# Mutating a nanobody against an arsenate reductase family protein

The target is an arsenate reductase family protein from a Myxococcales bacterium: MITLYGIPNCGSVKKAKDWLKDKGIDFQEVNWKKRPITRSEMSRFVEVKGLDVILNRRGMTWRKLGLKDQNLSPGELLDQLLEHQGLMKRPVIDKGGALIVGYDADAYEDFF

The starting binder is a nanobody, numbered sequentially along its chain: EVQLVESGGGLVQAGGSLRLSCVASGIISSSDALAWYRQPPGNERDWVATIELDYAMYADSVKGRFTVSRDNAKNTLYLQMNSLEPEDTATYYCWDVTLDIWGQGTLVTVSS

This is the structural model for those sequences.
């Protein structure tokens, strides 16, 4: 089972979905605005990829929340991710437990 | 086979309270993510709350008014709804997110 986590109005998400469709790869889509990512899902993303990969420290949500100056622990950062899921890089694609983050067509060729 | 059955819906005046129950007919894991959704008349299903173990998340529109909880011994998910508003009128559904199983719904009508 392949599951894509993201939002529909994101260019990277659109590119990823188009790539999967062009390859004939079936997937389920989770729009986190309509179905929030669960605590166990987010914890696993962080466990598998690490906070540095999962957190979008260059995005608007990170800046608006002022998180750079708060010196948050890893656990506190996970809480922030759960509270404000726009902090997550997108998409996150789960293929049978393996994760790929963001859109990169060359990386997708090796992953799928 | 697991089935979910909601109950506790009804007609209530604005400002009132209701407690919804969702009972599972079989064994569900205590670690399953369980959610409440609602479908206002003529609208799409909207997320209300999710509970996973003792961690709860809420839609902004219900924060501070609704409380989700679970009783694993009774295989039951609850939604305590306080300070009800006419905009809370909807059919309420429970969902085992982990198993992807929905209940049949219970109608809540909030009159002015």
């Amino acid at each position: 089972m392949i599951t894509l986590y993201g939002i529909p109005n994101c260019g990277s998400v659109k590119k990823a979905k188009d790539w999967l469709k062009d390859k004939g790869i079936d997937f389920q889509e989770v729009n986190w605005k309509k179905r929030p990512i669960t605590r166990s899902e987010m914890s696993r993303f962080v466990e598998v990829k690490g906070l540095d990969v999962i957190l979008n420290r260059r995005g608007m949500t990170w800046r608006k929340l002022g998180l750079k100056d708060q010196n948050l622990s890893p656990g506190e950062l996970l809480d922030q991710l759960l509270e404000h899921q726009g902090l997550m890089k997108r998409p996150v694609i789960d293929k049978g437990g393996a994760l790929i983050v963001g859109y990169d067509a060359d990386a997708y060729e090796d992953f799928f | 086979e697991v089935q979910l059955v909601e109950s506790g819906g009804g007609l209530v005046q604005a400002g009132g309270s209701l407690r919804l129950s969702c009972v599972a007919s079989g064994i569900i894991s205590s670690s399953d993510a369980l959610a409440w959704y609602r479908q206002p008349p003529g609208n799409e299903r909207d997320w209300v709350a999710t509970i996973e173990l003792d961690y709860a998340m809420y839609a902004d529109s219900v924060k501070g008014r609704f409380t989700v909880s679970r009783d694993n011994a009774k295989n039951t998910l609850y939604l305590q709804m306080n300070s009800l508003e006419p905009e809370d009128t909807a059919t309420y559904y429970c969902w085992d997110v982990t198993l992807d199983i929905w209940g049949q719904g219970t109608l809540v009508t909030v009159s002015s």

Every structure and binding effect described here is a prediction, and none has been measured.

## 1. A33R and Y55T

Up, down or flat: how do A33R and Y55T affect predicted binding?

Sharply down. In the starting design, the small A33 in CDR1 sits against target T38, and the ring of Y55 in CDR2 lies on target R39 and L82. The mutant cannot be placed on the target with confidence. Arginine may crowd T38 and brings positive charge near the target's own arginines, while threonine is probably too short to replace the ring. The starting design remains the current lead.

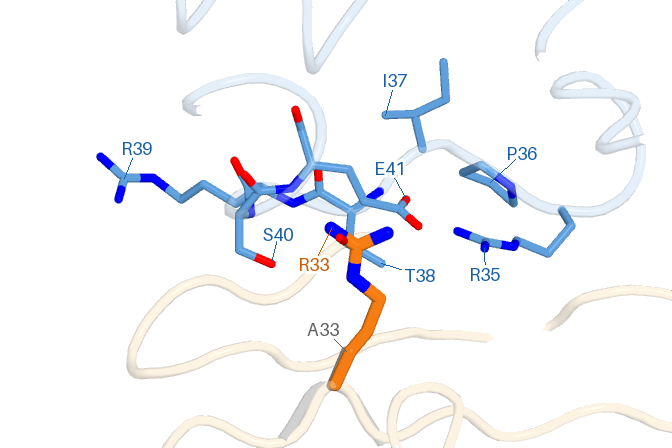
A33R overlaid on the earlier design's pose near target R35, T38 and R39, with the old side chain gray, the new one orange and target residues blue. Dashes in these pictures mark polar contacts in a single prediction; the text counts only contacts that most of the models share.

## 2. L53Y and Y55N

If we introduce L53Y and Y55N, should we expect the binder to improve?

No, expect a steep decline. Binder L53, also in CDR2, has no consistent contact with the target, whereas Y55 covers target R39 and L82. No reliable complex emerges for the mutant. A small, polar asparagine seems a poor partner for leucine and the hydrocarbon stem of arginine, though the new ring at 53 could also be responsible.

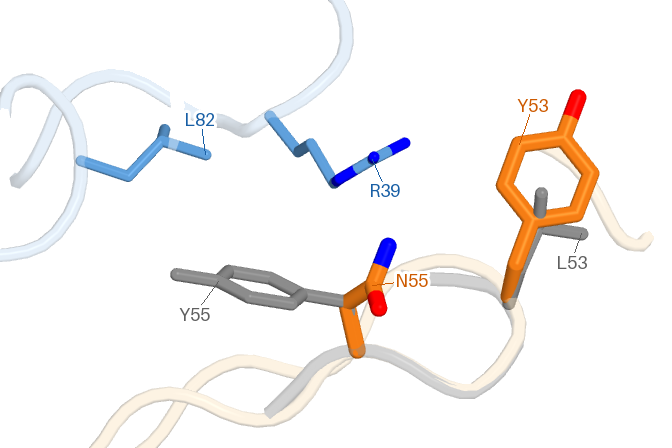
Y55N and L53Y overlaid on the earlier design's pose, beside target R39 and L82.

## 3. Y55W and V97I

Do Y55W and V97I reduce how well the binder holds the target?

No, the predicted hold becomes firmer. Tryptophan keeps the tyrosine's contacts with target R39 and L82 and offers a broader ring. In CDR3, V97 only grazes target R35 and T38, but isoleucine, one carbon larger, rests against both. Binder M57 in CDR2 also settles onto target P36. Fuller packing is a plausible explanation, although the two mutations cannot be credited separately. Both are carried forward in the current lead.

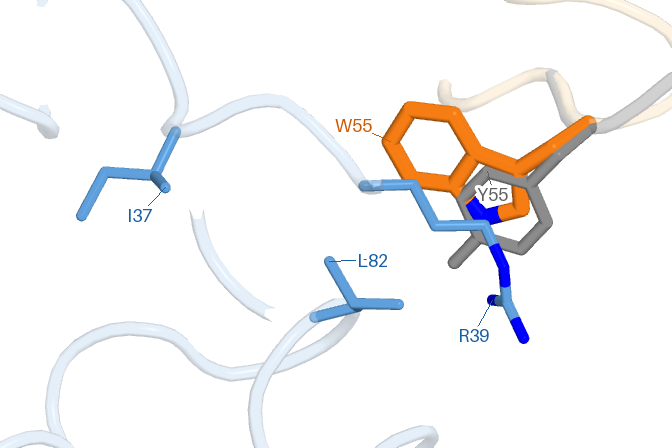
Y55W with target I37, R39 and L82.

## 4. E52D and I97L

Do E52D and I97L send predicted binding up, send it down or leave it flat?

Far down. Binder E52 in CDR2 hydrogen-bonds to the backbone of target R39 and to S40, and lies against both helical residues. Aspartate has the same charge but may fall short of these partners. Leucine moves the branch of I97, which could spoil its fit on target R35 and T38. Conservative as both mutations look, the mutant's position on the target becomes uncertain.

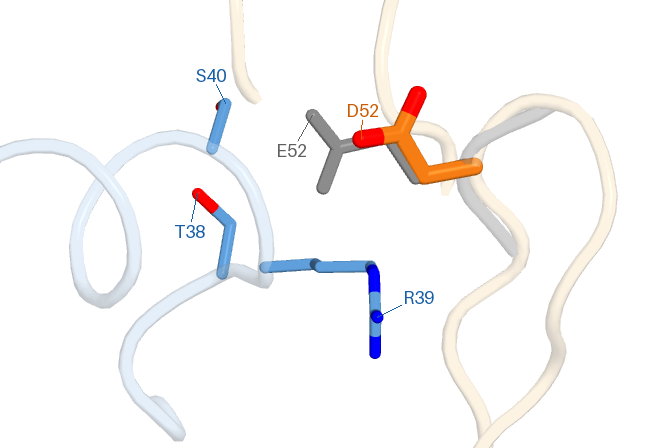
E52D overlaid on the earlier design's pose, with target T38, R39 and S40.

## 5. A33L, E52M and I97L

Should we expect an improvement from A33L, E52M and I97L?

No, expect a large decline. Methionine roughly matches the length of binder E52 but lacks the carboxylate that hydrogen-bonds to target R39 and S40. The two leucines, meanwhile, alter side chains that both touch target T38. The model finds no convincing arrangement, so lost hydrogen bonds and crowding are only possible causes.

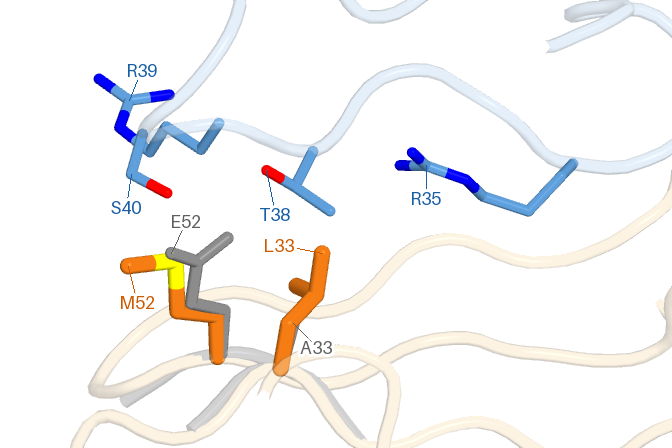
E52M and A33L overlaid on the earlier design's pose, with target R35, T38, R39 and S40.

## 6. W55F and M57F

Is the hold on the target reduced by W55F and M57F?

Yes, the predicted hold is much weaker. Phenylalanine offers less surface than W55 does to target R39 and L82. At binder position 57, it puts a rigid ring where a flexible methionine meets target P36. The mutant has no dependable binding orientation, perhaps because one ring is too small and the other too bulky.

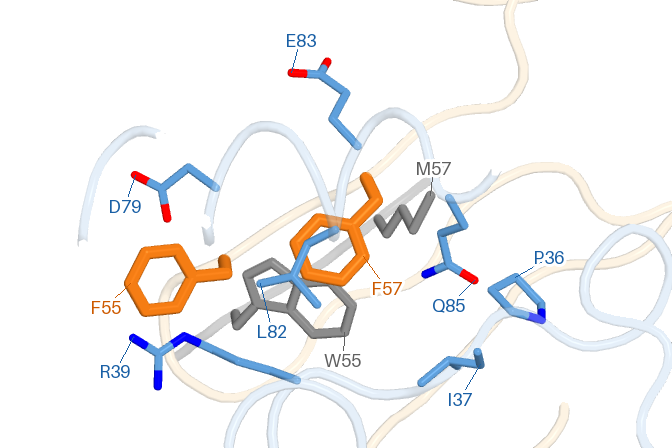
M57F and W55F with target P36, R39, L82 and E83.

## 7. M57W and W95D

With M57W and W95D, is predicted binding up, down or flat?

Down, by a wide margin. Binder W95 in CDR3 lies against target R35, and M57 against target P36. Aspartate could in principle pair with the arginine, but it gives up the broad face that tryptophan presents. Tryptophan at 57 may also be too large for its spot. With no trustworthy model of the complex, neither effect can be confirmed.

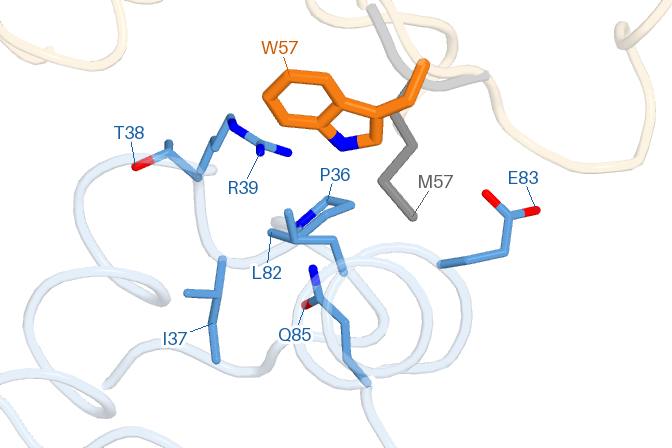
M57W overlaid on the earlier design's pose, with target P36, L82, E83 and Q85.

## 8. S31N, A56T and D100N

If we make S31N, A56T and D100N, should the binder improve?

Yes, a large improvement is expected. These binder positions lie in CDR1, CDR2 and CDR3 respectively, and none touches the target consistently before or after. Elsewhere, binder W55 gains a contact with target T38, while framework K63 loses its salt bridge to target E83. The contacts do not explain so large a gain, which may reflect loop shape or the removal of a negative charge. All three mutations join the current lead.

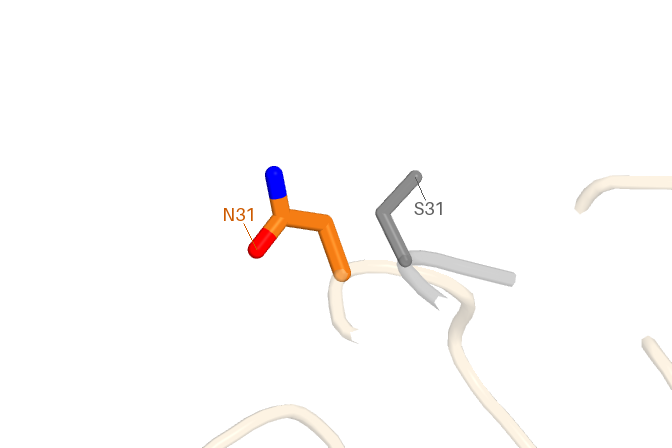
S31N, with no target residue close enough to be drawn.

## 9. D54E, W55Y and I97L

Do D54E, W55Y and I97L loosen the binder's hold?

Yes, the predicted hold is greatly reduced. In CDR2, E54 loses the faint contact that D54 has with target R39. Tyrosine at 55 keeps target R39 but gives up T38 and L82, and leucine at 97 keeps target R35 but gives up T38. Binder M57 also leaves target P36. The salt bridge from binder K63 to target E83 returns, but apparently cannot make up for so much lost packing.

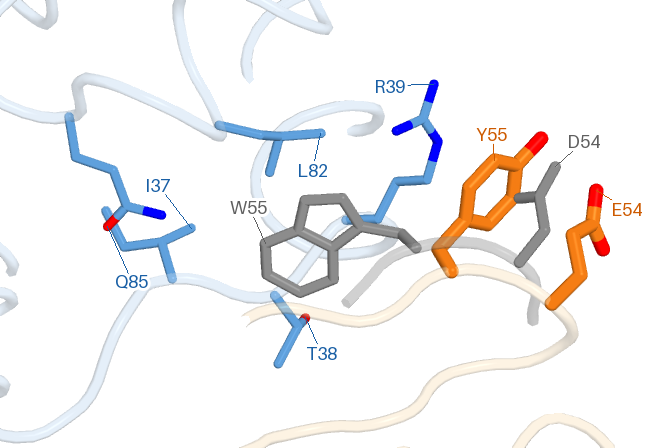
W55Y and D54E with target T38, R39 and L82.

## 10. L53D, D54Y and I97S

Up, down or flat: what is predicted for L53D, D54Y and I97S?

Steeply down. Binder positions 53 and 54 both lose their light touch on target R39. The small serine at 97 leaves target R35 and only brushes T38. Binder W55 slips off T38 too, and framework Y37 loses its hydrogen bond to the backbone of target K34. Binder W95 picks up T38 and K63 regains its salt bridge, yet the overall pattern suggests a looser grip on the target's K34–T38 loop.

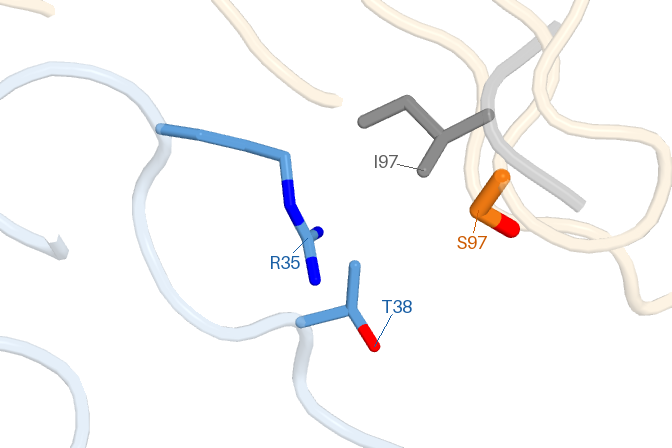
I97S with target R35 and T38.

## 11. A33L and W55M

Would A33L and W55M be expected to improve the binder?

No, expect a severe decline. In the current lead, A33 and W55 both touch target T38, and W55 extends over target R39 and L82. Both replacements are hydrophobic, yet the mutant finds no clear seat on the target. Shape probably matters here: leucine needs more room than alanine, and methionine cannot reproduce a wide, flat ring.

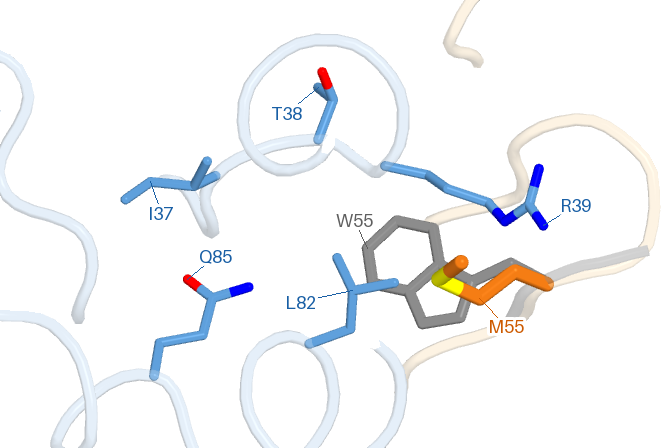
W55M overlaid on the earlier design's pose, with target T38, R39 and L82.

## 12. A33S and W55Y

Do A33S and W55Y weaken the hold on the target?

Yes, the predicted hold weakens greatly. Serine at binder position 33 still touches target T38, though it adds a polar hydroxyl there. Tyrosine at 55 retains target R39 and L82 but loses T38. As in mutant 9, binder M57 leaves target P36 while the K63 salt bridge returns. Since the two mutants share W55Y, the smaller ring is the likelier cause, although it is never tested alone.

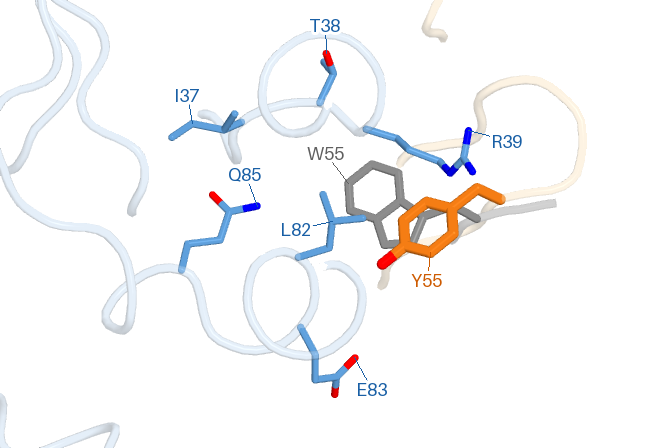
W55Y with target T38, R39 and L82.

## 13. D54N and M57L

Is predicted binding up, down or flat after D54N and M57L?

Up. Asparagine at binder position 54 drops a negative charge and a marginal contact with target R39. Leucine at 57 keeps target P36 and also reaches E83, and binder K63 again forms its salt bridge with E83. A compact, branched side chain may fit between the target's loop and helix better than methionine, though D54N could contribute too. The current lead takes both mutations.

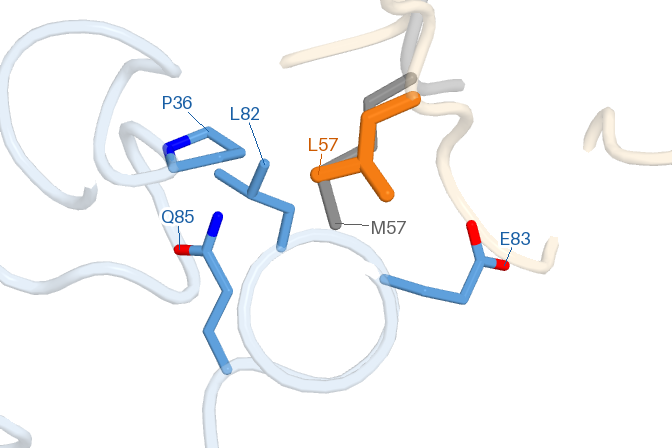
M57L with target P36, L82, E83 and Q85.

## 14. E52S and I97N

If we introduce E52S and I97N, is an improvement likely?

No, expect a large drop. Binder E52 hydrogen-bonds to the backbone of both target R39 and S40, as well as to the S40 side chain. Serine can form hydrogen bonds but probably cannot reach that far. Asparagine replaces the nonpolar I97, which now rests only on target T38, with a polar amide. The mutant yields no credible bound structure.

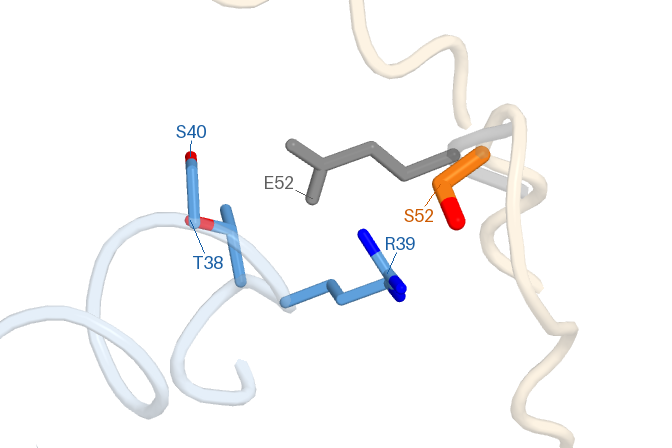
E52S overlaid on the earlier design's pose, with target T38, R39 and S40.

## 15. W55G, L57F and I97V

Does the hold suffer with W55G, L57F and I97V?

Yes, the predicted hold is far weaker. Glycine removes the entire side chain covering target T38, R39 and L82. Phenylalanine adds bulk against target P36 and E83, and valine trims the side chain touching T38. The model cannot settle on a complex. Losing the tryptophan is the most drastic change, but all three may play a part.

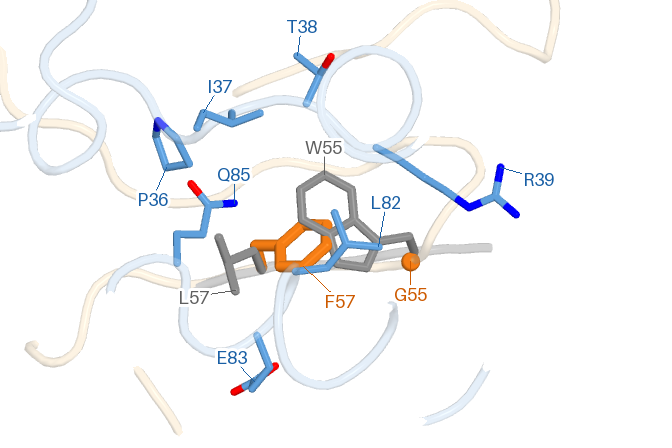
L57F and W55G overlaid on the earlier design's pose, with target P36, T38, R39, L82 and E83.

## 16. L53S, W55F and L57M

Which way does predicted binding move with L53S, W55F and L57M: up, down or neither?

A long way down. Serine at binder position 53 loses a slight contact with target R39. Phenylalanine at 55 holds target R39 and L82 but, like tyrosine, misses T38. Methionine at 57 merely skims target P36, I37, L82 and Q85, where leucine sits firmly on P36 and E83. Several glancing contacts appear to be a poor substitute for a few snug ones.

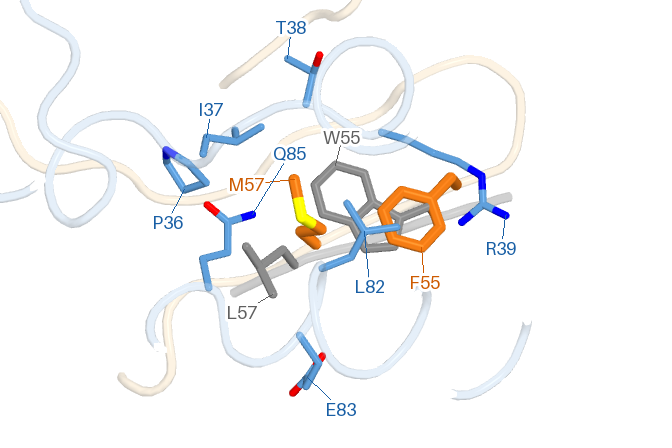
W55F and L57M with target P36, T38, R39, L82 and E83.

## 17. E52D and L57Q

Should we expect E52D and L57Q to make a better binder?

No, expect a much poorer one. Aspartate shortens the side chain that hydrogen-bonds to target R39 and S40, while glutamine puts a polar group where leucine meets target P36 and E83. As in mutant 4, the binder's placement is unreliable. The shared E52D suggests that charge is not enough at this position without the right reach.

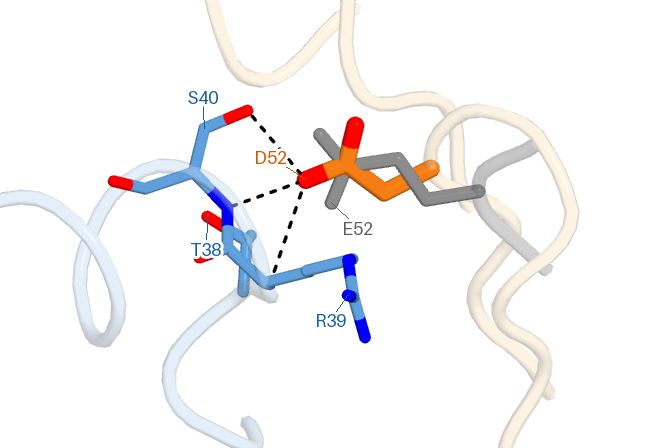
E52D with target T38, R39 and S40.

## 18. D32N and I97Y

Do D32N and I97Y reduce the hold on the target?

No, the predicted hold strengthens. Binder position 32 in CDR1 has no regular target contact as either residue. Tyrosine at 97 keeps the isoleucine's contact with target T38, adds packing on R35 and hydrogen-bonds to the backbone of P36. Binder E52 stops packing on target R39 but keeps its hydrogen bonds. A ring with a polar tip seems well suited to this loop, although D32N may share the credit. Both mutations enter the current lead.

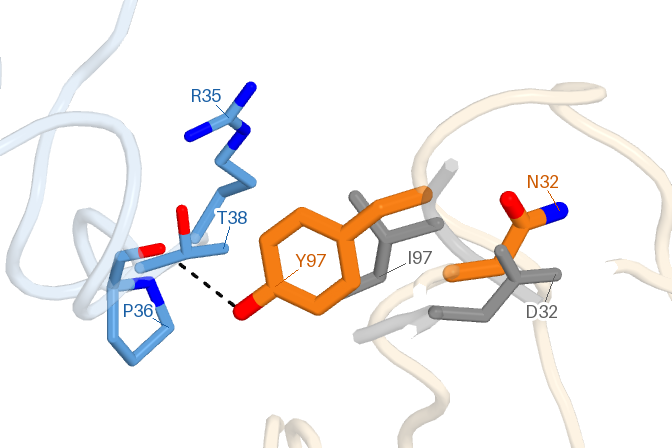
I97Y and D32N with target R35, P36 and T38.

## 19. E52T and Y97W

Up, down or flat: how do E52T and Y97W affect predicted binding?

Sharply down. Threonine lacks the length and charge of binder E52, which hydrogen-bonds to target R39 and S40. Tryptophan at 97 is bulkier than tyrosine and has no hydroxyl to offer the backbone of target P36. No well-defined complex results, and either mutation could be the reason.

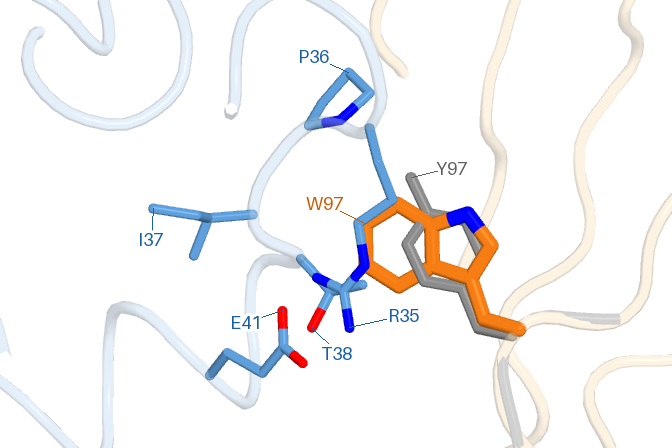
Y97W overlaid on the earlier design's pose, with target R35, P36 and T38.

## The final design

Mutant 18 is the best overall, with a confidently modelled interface and far better predicted binding than the starting design. It carries S31N, D32N, D54N, Y55W, A56T, M57L, V97Y and D100N.

Its sequence is: EVQLVESGGGLVQAGGSLRLSCVASGIISSNNALAWYRQPPGNERDWVATIELNWTLYADSVKGRFTVSRDNAKNTLYLQMNSLEPEDTATYYCWDYTLNIWGQGTLVTVSS

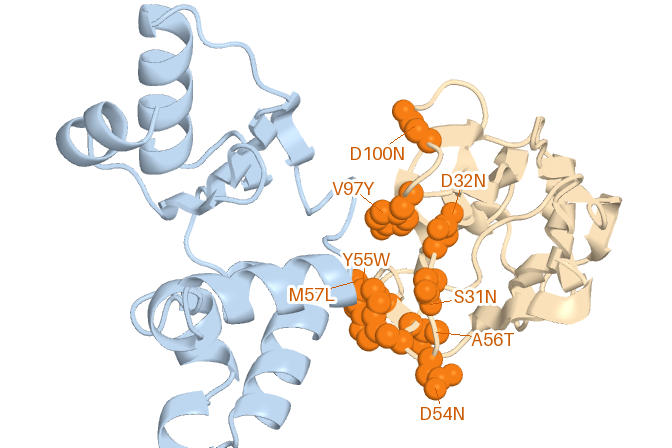
The whole final complex, with the target pale blue, the binder pale orange and the side chains that differ from the start as orange spheres.

## What does this target want from a binder?

The predictions favor close packing along the target's K34–T38 loop and the neighboring helical residues, secured by a few hydrogen bonds. Every mutant combines mutations, so the preferences at single positions are inferences.

In CDR2, they favor glutamate at 52, long enough to hydrogen-bond to target R39 and S40. Position 55 does best with tryptophan, which spans target T38, R39 and L82, and position 57 with leucine against target P36 and E83. In CDR3, they favor keeping W95 on target R35 and placing tyrosine at 97, where it both packs and bonds to the loop's backbone. In CDR1, position 33 does best as a small alanine against target T38.

The framework contributes as well, with binder Y37 bonding to the backbone of target K34 and W47 resting on target P36. The salt bridge from binder K63 to target E83 seems secondary, since it comes and goes without tracking the outcome. Changing aspartate to asparagine at binder positions 32, 54 and 100 accompanies predicted gains, for reasons the contacts leave open.

The predictions argue against shortening or neutralizing E52, shrinking W55, enlarging A33, putting a ring or polar group at 57, and using leucine or a small polar residue at 97.